Researcher: The target is the secretion system C-terminal sorting domain-containing protein from unclassified Ignavibacteria, and the binder is a nanobody.

Target: MNNLVPSEFYLGQNYPNPFKEKTTIKYCVAYKTKVQITVYNSEGKEIEKLVDEEKNPGTYEVEFQSAVGSRQLAKGNYFYRLEAGSYSSEKKMQIIK

Starting nanobody: QVQLQESGGGLVQAGGSLKLSCTASGLTLSDRAMGWFRQIARKKREFVASINGDGSSTNYLDSVKGRFIISRDDAKNTLYLQMNSLKPEDTAVYYCAARNGFLLMKDPSEYNYWGQGTQVTVSS

Co-folded model of the target and the binder:
């Protein structure tokens, strides 16, 4: 039995990448804090906040979709950024059609 | 060992031009956002310009828009700042900086690596 609490914050590379419709982002929280995961286009404009809440320590996943409701994102490069306390990290992901 | 080294500073008359270069060793600049900052004595470092990790987007301090052009040559591991129509108020030490991330940032705390600086002096 392993109830491991991550010793450090971590932002994973999304999978699948590239993706057509949806992808999963894994991340780790080392101590209870507010966590934000925000998706940006290549120009740095915010597309969506995937996570914007306080999280207990643990390992998590969140899904991102290229189309939600009436919004459809163009193919190309996008970026997501995790901010938690003093930790920050960002990764690139690619939407294909 | 990571090192960012600026060059191209110097003395120039108002209205003149300079081109700054910043070459990295021990660090590959590709996919990293880069920026230029400047510092006048005893003041905080001021954002001047940034370029995202593939060069597709740039941002500028309002007072330098239209006069300064940031660019990158990832094959040469080098960042540039073309400074045109220079004014005495552009006089400062100019610093090159690199992020671990791709996105444009204005806040110096977002930059992970810094050069030693190069002096630019614009005479009236």
């Amino acid at each position: 039995m392993n109830n491991l609490v991550p010793s450090e914050f971590y932002l994973g590379q999304n999978y699948p990448n590239p993706f057509k419709e949806k992808t999963t982002i894994k991340y780790c929280v080392a101590y209870k804090t507010k966590v934000q995961i925000t998706v940006y286009n290549s120009e740095g404009k915010e597309i969506e906040k995937l996570v914007d809440e306080e999280k207990n320590p643990g390992t998590y996943e969140v899904e991102f979709q290229s189309a939600v409701g009436s919004r459809q994102l163009a193919k190309g490069n996008y970026f997501y950024r995790l901010e938690a306390g003093s930790y920050s990290s960002e990764k690139k992901m690619q939407i294909i059609k | 060992q990571v090192q960012l080294q600026e060059s191209g500073g110097g003395l120039v008359q108002a209205g003149g031009s300079l081109k700054l270069s910043c070459t990295a060793s021990g660090l590959t600049l590709s996919d990293r956002a880069m920026g230029w900052f400047r510092q006048i004595a005893r003041k905080k470092r001021e954002f001047v310009a940034s370029i995202n990790g593939d060069g597709s987007s740039t941002n500028y301090l309002d007072s330098v828009k239209g006069r300064f052009i940031i660019s990158r040559d990832d094959a040469k591991n080098t960042l540039y700042l073309q400074m045109n129509s220079l004014k005495p108020e552009d006089t400062a030490v100019y610093y090159c900086a690199a992020r671990n991330g791709f996105l444009l940032m204005k806040d110096p705390s977002e930059y992970n690596y810094w050069g030693q600086g190069t002096q630019v002096t614009v005479s009236s």

All structures and outcomes here are computed, not measured, so any effect on binding is a prediction read from models. Residues are numbered straight along each chain. The first edit is Gly101Ala, in the binder's CDR3 loop, which adds a single methyl group. How does it fare?

Modeller: No predicted change, so the starting nanobody remains the working design. Gly101 makes only slight contact with the target's Glu90, and Ala101 does the same. Binder Ser57 picks up a hydrogen bond to the backbone of target Glu43, with no visible benefit. A methyl group is probably too small to matter here.

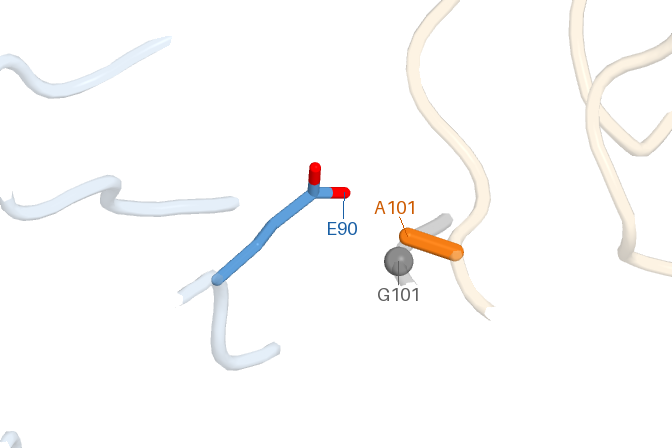
Close-up of Gly101Ala, with the old side chain gray, the new one orange and the target's Glu90 blue. Only one of the repeated predictions is pictured each time, with dashes for its possible hydrogen bonds; the text goes by what most predictions agree on, which may be fewer bonds.

Researcher: Next is Leu103Phe, also in CDR3. It trades an aliphatic side chain for a larger aromatic one. What happens?

Modeller: A predicted loss, and the edit is dropped. In the working design, Leu103 packs against target Tyr40, Phe79 and Glu90, while its backbone hydrogen-bonds to Glu90. With Phe103 the model finds no placement it can trust, so no new contacts can be read. The likely problem is the bulk of the aromatic ring.

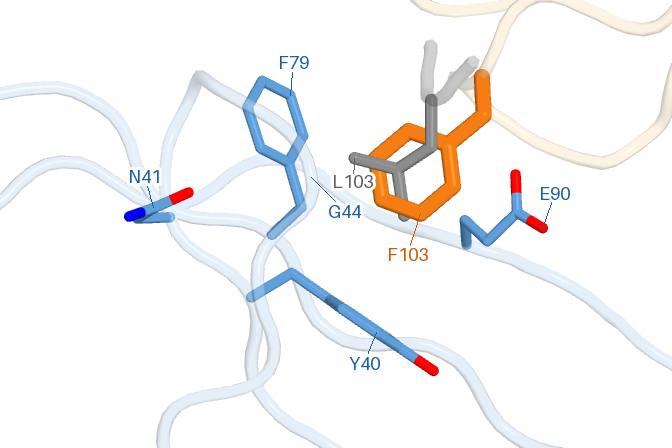
Close-up of Leu103Phe beside the target's Tyr40, Asn41, Gly44, Phe79 and Glu90.

Researcher: Same position, different side chain: Leu103Ile. Leucine and isoleucine have the same atoms, branched differently. Does that register?

Modeller: Yes, as a predicted gain, and Ile103 joins the working design. Its own contacts are those of leucine: Tyr40, Phe79 and Glu90, plus the backbone hydrogen bond to Glu90. The differences lie elsewhere on the binder. Asp54 forms a salt bridge with target Lys92, Asn59 hydrogen-bonds to the backbone of Glu43, and Leu104 packs on Glu43, while Asn52 gives up its hydrogen bond to the backbone of Ser42. The change in branching may let the neighbouring contacts settle better, though the contacts can't prove it.

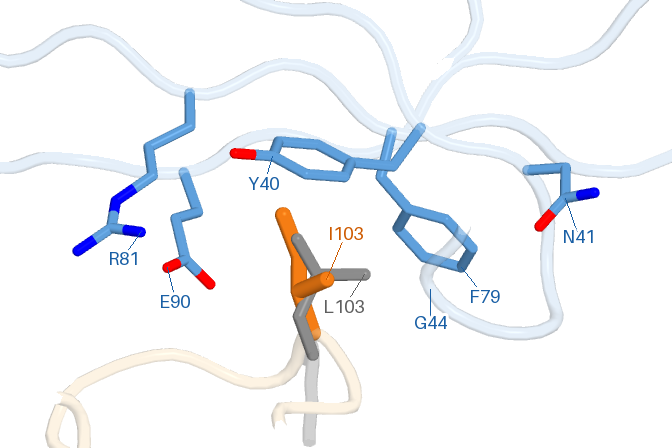
Close-up of Leu103Ile with the target's Tyr40, Asn41, Gly44, Phe79, Arg81 and Glu90.

Researcher: Now Arg99Asn, at the start of the same loop. A long, positively charged side chain becomes a short, neutral one. What is the outcome?

Modeller: This variant takes a large predicted loss, and Arg99 stays. Arg99 forms a salt bridge with target Glu90, even though it also sits near Arg81, which carries the same charge. Asparagine has no charge to offer Glu90, and the interface is no longer modelled with confidence. The missing salt bridge is the probable reason.

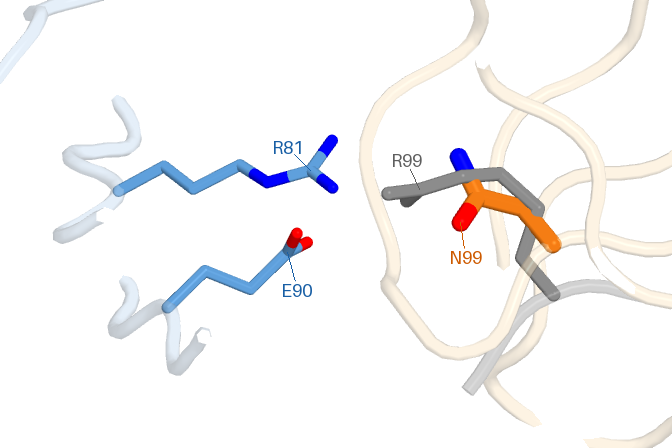
Close-up of Arg99Asn near the target's Arg81 and Glu90.

Researcher: And Arg99Pro, which is also neutral but rigid and nonpolar?

Modeller: Again a large predicted loss, with the working design unchanged. Proline can't replace the salt bridge to Glu90 either, and the model gives no dependable pose. Two quite different neutral residues fail at this position, which fits the idea that the positive charge is what counts.

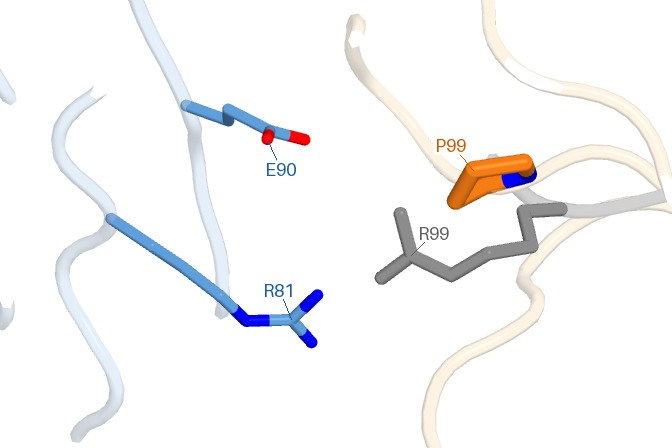
Close-up of Arg99Pro near the target's Arg81 and Glu90.

Researcher: Moving to the CDR2 loop, consider Asn52Ser, a small polar residue for a slightly larger one. Any effect?

Modeller: None to speak of: the prediction is level with the working design, which keeps Asn52. That asparagine touches target Ser42 and Phe79 only lightly. Ser52 rests more firmly on Phe79, but this brings no predicted advantage. Both side chains are small and polar, so the swap is probably too mild to show.

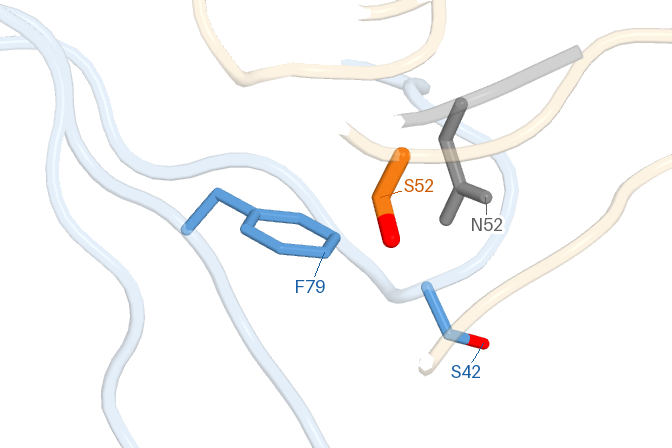
Close-up of Asn52Ser beside the target's Ser42 and Phe79.

Researcher: Back in CDR3, Leu104Pro replaces a flexible side chain with a rigid ring. How does the variant compare?

Modeller: It brings a predicted gain, and Pro104 is carried forward. Leu104 packs on target Glu43, whereas Pro104 packs on Phe79. Nonpolar proline against an aromatic ring is plausibly a better match than leucine against a charged residue. Around it, Asn52 now packs on Phe79, Ser56 hydrogen-bonds to Lys92, and Asn59 packs on Glu43.

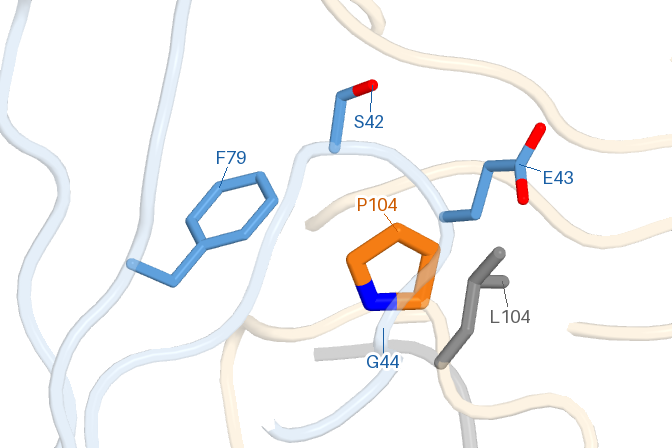
Close-up of Leu104Pro with the target's Ser42, Glu43, Gly44 and Phe79.

Researcher: Asn59Lys is next, in CDR2. The side chain becomes longer and positively charged. What does the model say?

Modeller: A large predicted loss, so Asn59 is kept. Its side chain hydrogen-bonds to the backbone of target Glu43 and packs against that residue. A lysine might be expected to welcome Glu43's negative charge, yet the model can't place this variant reliably. The extra length may be what this spot can't take.

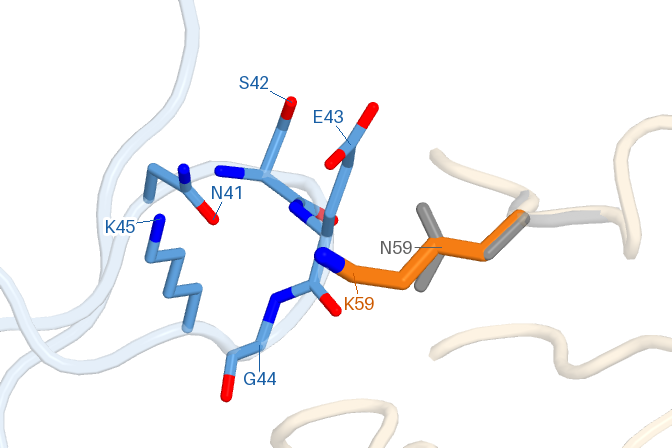
Close-up of Asn59Lys, the variant laid onto the earlier design's pose, with the target's Asn41, Ser42, Glu43, Gly44 and Lys45.

Researcher: Ile103Phe puts the aromatic ring at position 103 again, this time in the current working design. Does the new background alter the answer?

Modeller: No. It is a predicted loss once more, now a large one, and Ile103 remains. Ile103 packs on target Tyr40, Phe79 and Glu90 and holds the backbone hydrogen bond to Glu90. With phenylalanine there, no pose earns confidence. Size is again the likely obstacle, since both leucine and isoleucine are accommodated.

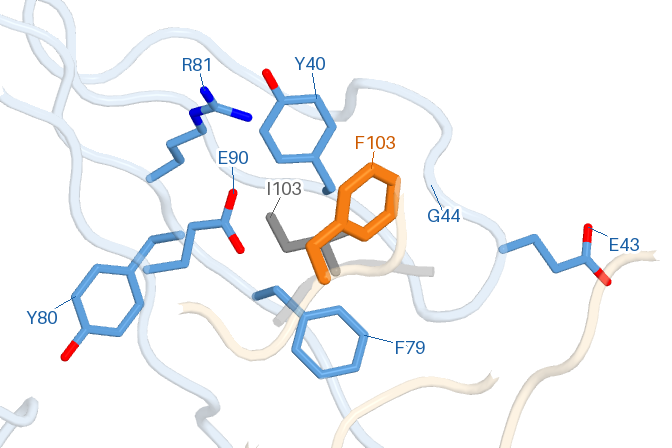
Close-up of Ile103Phe with the target's Tyr40, Glu43, Gly44, Phe79, Tyr80, Arg81 and Glu90.

Researcher: Gly101Trp goes from no side chain at all to the largest one. What comes of it?

Modeller: The predicted loss is large, and Gly101 stays in the working design. Glycine has only a slight contact with target Glu90, so little is given up directly. Still, the model no longer arrives at a trustworthy interface. Alanine made no difference here, so the bulk of tryptophan is the natural suspect.

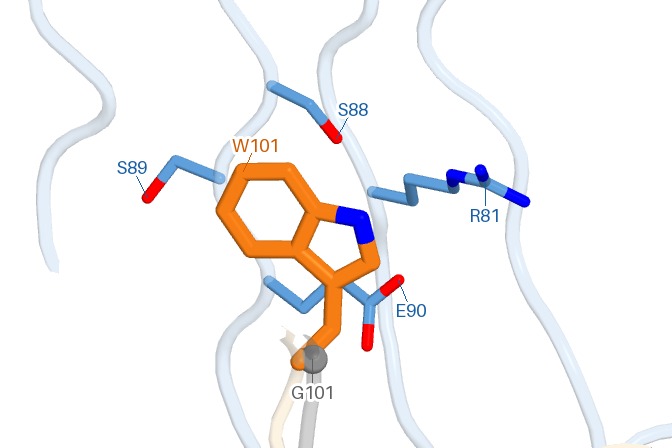
Close-up of Gly101Trp, the variant laid onto the earlier design's pose, with the target's Arg81, Ser88, Ser89 and Glu90.

Researcher: Further along CDR3, Met105Ser swaps a long, greasy side chain for a short, polar one. With what result?

Modeller: Another large predicted loss, and Met105 is retained. In the working design it packs on target Tyr40 and Gly44. Serine is too short and polar to supply much of that nonpolar contact, which probably explains the drop. The variant has no well-defined pose to compare.

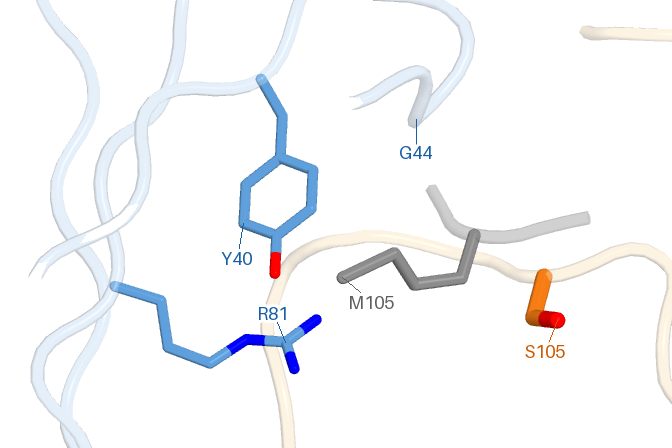
Close-up of Met105Ser with the target's Tyr40, Gly44 and Arg81.

Researcher: What about Pro104Tyr? It offers a large aromatic ring in the place of a compact one.

Modeller: That too is a large predicted loss, and the working design keeps Pro104. Proline sits against target Phe79. Tyrosine could in principle stack on an aromatic neighbour, but the model doesn't produce a convincing arrangement. The added size is the likeliest reason.

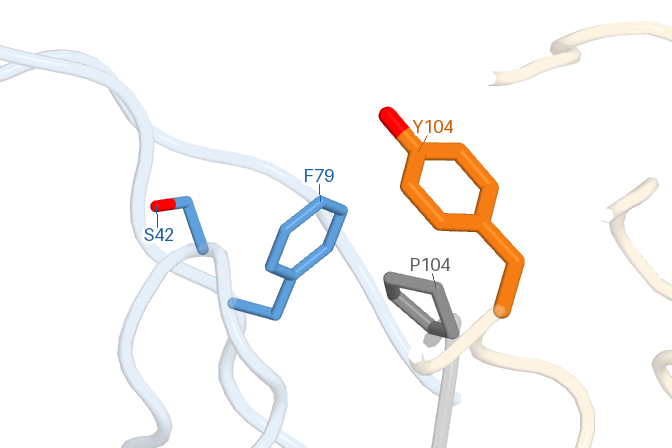
Close-up of Pro104Tyr beside the target's Ser42 and Phe79.

Researcher: In CDR2, Asp54Phe exchanges a negative charge for an aromatic ring. Which way does it go?

Modeller: To a predicted loss, so Asp54 stays. The aspartate forms a salt bridge with target Lys92. Phe54 packs on Asn77, Phe79 and Lys92 instead, so it touches more residues but has no charge to pair with the lysine. Other contacts move as well: Ser56 loses its hydrogen bond to Lys92, Phe102 no longer packs on Lys92, and Pro104 leaves Phe79 for Glu43 and Gly44. Ser57 gains packing on Ser42. Losing the charge pair is a reasonable explanation, though not the only one.

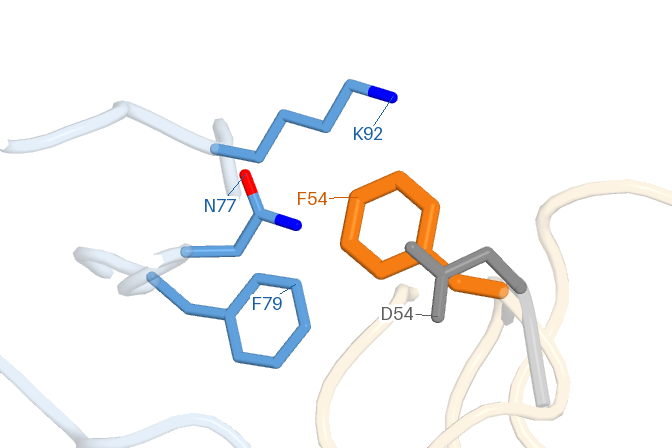
Close-up of Asp54Phe, the old binder laid onto the new pose, with the target's Asn77, Phe79 and Lys92.

Researcher: Asn52Tyr returns to a CDR2 position already seen with serine, now with a large aromatic side chain. And the outcome?

Modeller: Here the predicted loss is large, and Asn52 remains. Both asparagine and tyrosine pack on target Phe79, so that contact survives. Ser56 loses its hydrogen bond to Lys92, while Phe102 gains packing on Glu90. These shifts don't account for so steep a drop. Since small serine was tolerated, tyrosine's size may be to blame.

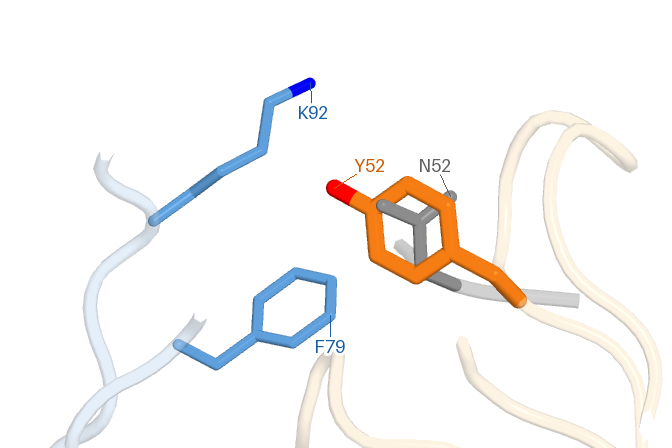
Close-up of Asn52Tyr beside the target's Phe79 and Lys92.

Researcher: Asn59Thr keeps position 59 small and polar. Does it hold up?

Modeller: It does, with no predicted change either way, so the working design keeps Asn59. Thr59 still packs on target Glu43 but lacks asparagine's hydrogen bond to that residue's backbone. Met105 also loses its packing on Gly44. That the prediction holds steady suggests this hydrogen bond is not essential by itself.

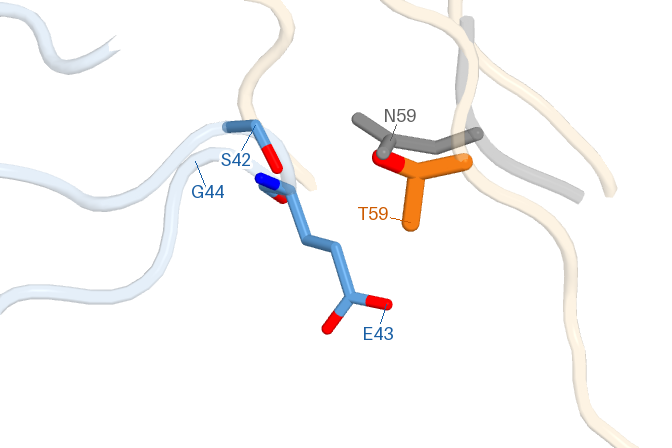
Close-up of Asn59Thr with the target's Ser42, Glu43 and Gly44.

Researcher: Pro104Val tests another compact, nonpolar residue in CDR3. Is it equivalent to proline?

Modeller: Not according to the model, which gives a predicted loss; Pro104 stays. Val104 packs on target Glu43 rather than Phe79. Asn52 also comes away from Phe79, Ser56 loses its hydrogen bond to Lys92, and Asn59 no longer packs on Glu43. Ser57's new packing on Ser42 doesn't make up for this. A nonpolar side chain probably gains less beside charged Glu43 than beside Phe79.

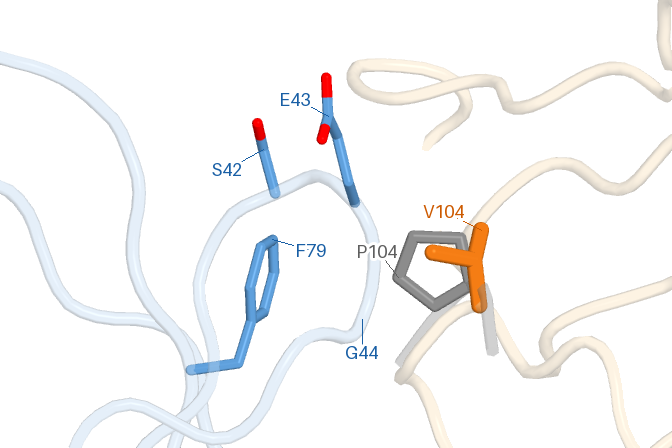
Close-up of Pro104Val with the target's Ser42, Glu43, Gly44 and Phe79.

Researcher: Next door is Phe102Ile, an aromatic ring replaced by a smaller aliphatic side chain. What is predicted?

Modeller: A large gain, and Ile102 enters the working design. Phe102 packs on target Phe79 and Lys92. Ile102 packs on both and also on Glu90 and Lys91, while the backbone hydrogen bond to Glu90 is kept. The more compact side chain seems to fit this strand surface better. In CDR2, Ser56 gains a hydrogen bond to Asn77, and Asn59 now bonds to the backbone of Ser42 instead of Glu43.

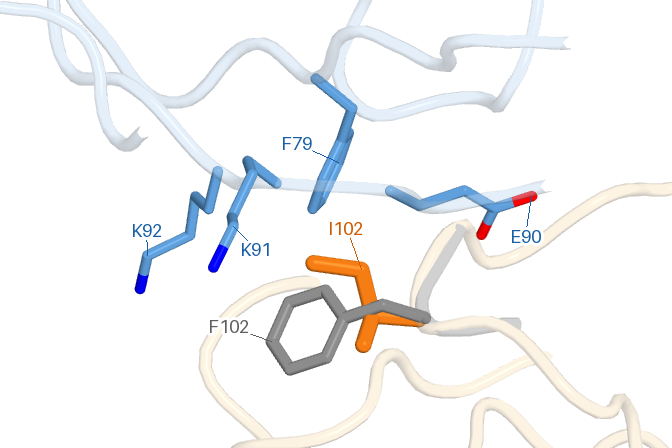
Close-up of Phe102Ile with the target's Phe79, Glu90, Lys91 and Lys92.

Researcher: With Ile102 in place, Pro104Val comes up again. Does valine do any better in this setting?

Modeller: It is still a predicted loss, and Pro104 is kept. Val104 again packs on target Glu43 instead of Phe79, and Asn52 again leaves Phe79. Ser56 loses its hydrogen bond to Asn77, and Asn59's bond moves from the backbone of Ser42 to that of Glu43. The same shift away from Phe79 in both settings makes it the likely cause.

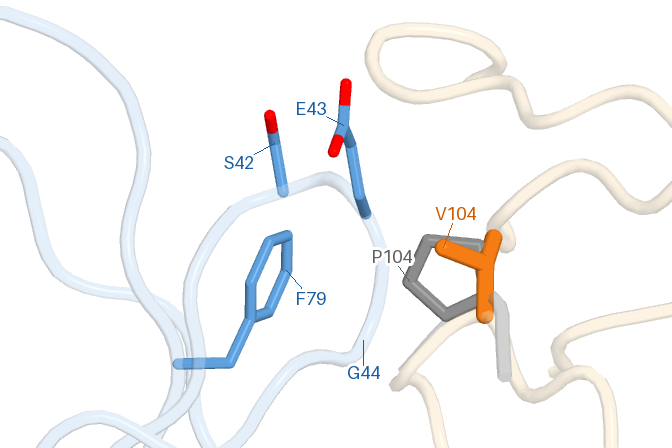
Close-up of Pro104Val, made alongside Ile102, with the target's Ser42, Glu43, Gly44 and Phe79.

Researcher: Which design stands at the end, and how does it compare with the start?

Modeller: The working design carrying Phe102Ile, Leu103Ile and Leu104Pro. It shows a large predicted gain over the starting nanobody, and its interface is modelled with confidence.

Final design: QVQLQESGGGLVQAGGSLKLSCTASGLTLSDRAMGWFRQIARKKREFVASINGDGSSTNYLDSVKGRFIISRDDAKNTLYLQMNSLKPEDTAVYYCAARNGIIPMKDPSEYNYWGQGTQVTVSS

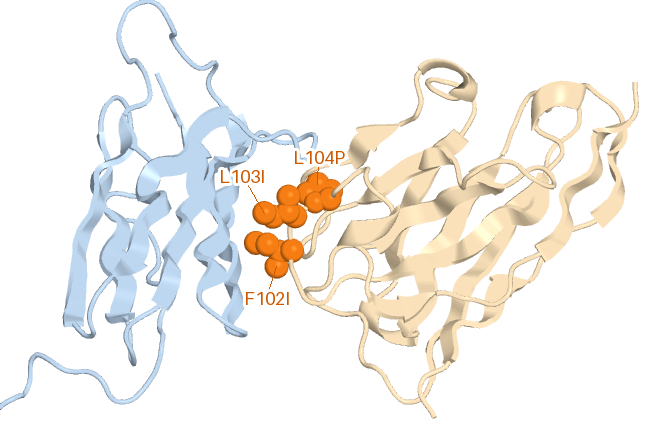
The whole final complex, target pale blue and binder pale orange, with the side chains that differ from the start as orange spheres.

Researcher: So what does this target want from a binder?

Modeller: The predictions favor a CDR3 that lays compact, nonpolar side chains along the target's strands. At 102, isoleucine is preferred to phenylalanine. At 103, isoleucine is preferred to leucine, and phenylalanine fails in both backgrounds. At 104, proline resting on target Phe79 beats leucine, valine and tyrosine. Met105 should stay long and nonpolar, as far as one serine variant can show.

Charge matters at the edges. Arg99 pairs with target Glu90, and neither neutral replacement works. Asp54 pairs with Lys92, and phenylalanine is a poor substitute. Glu110 pairs with Arg81 in the model, but no edit tests it.

Elsewhere, small is safer. Position 101 accepts glycine or alanine but not tryptophan. Position 52 takes asparagine or serine but not tyrosine. Position 59 takes asparagine or threonine but not lysine. What to avoid, then, is bulk at 52, 101, 103 and 104, a long charged side chain at 59, and the loss of charge at 99 or 54.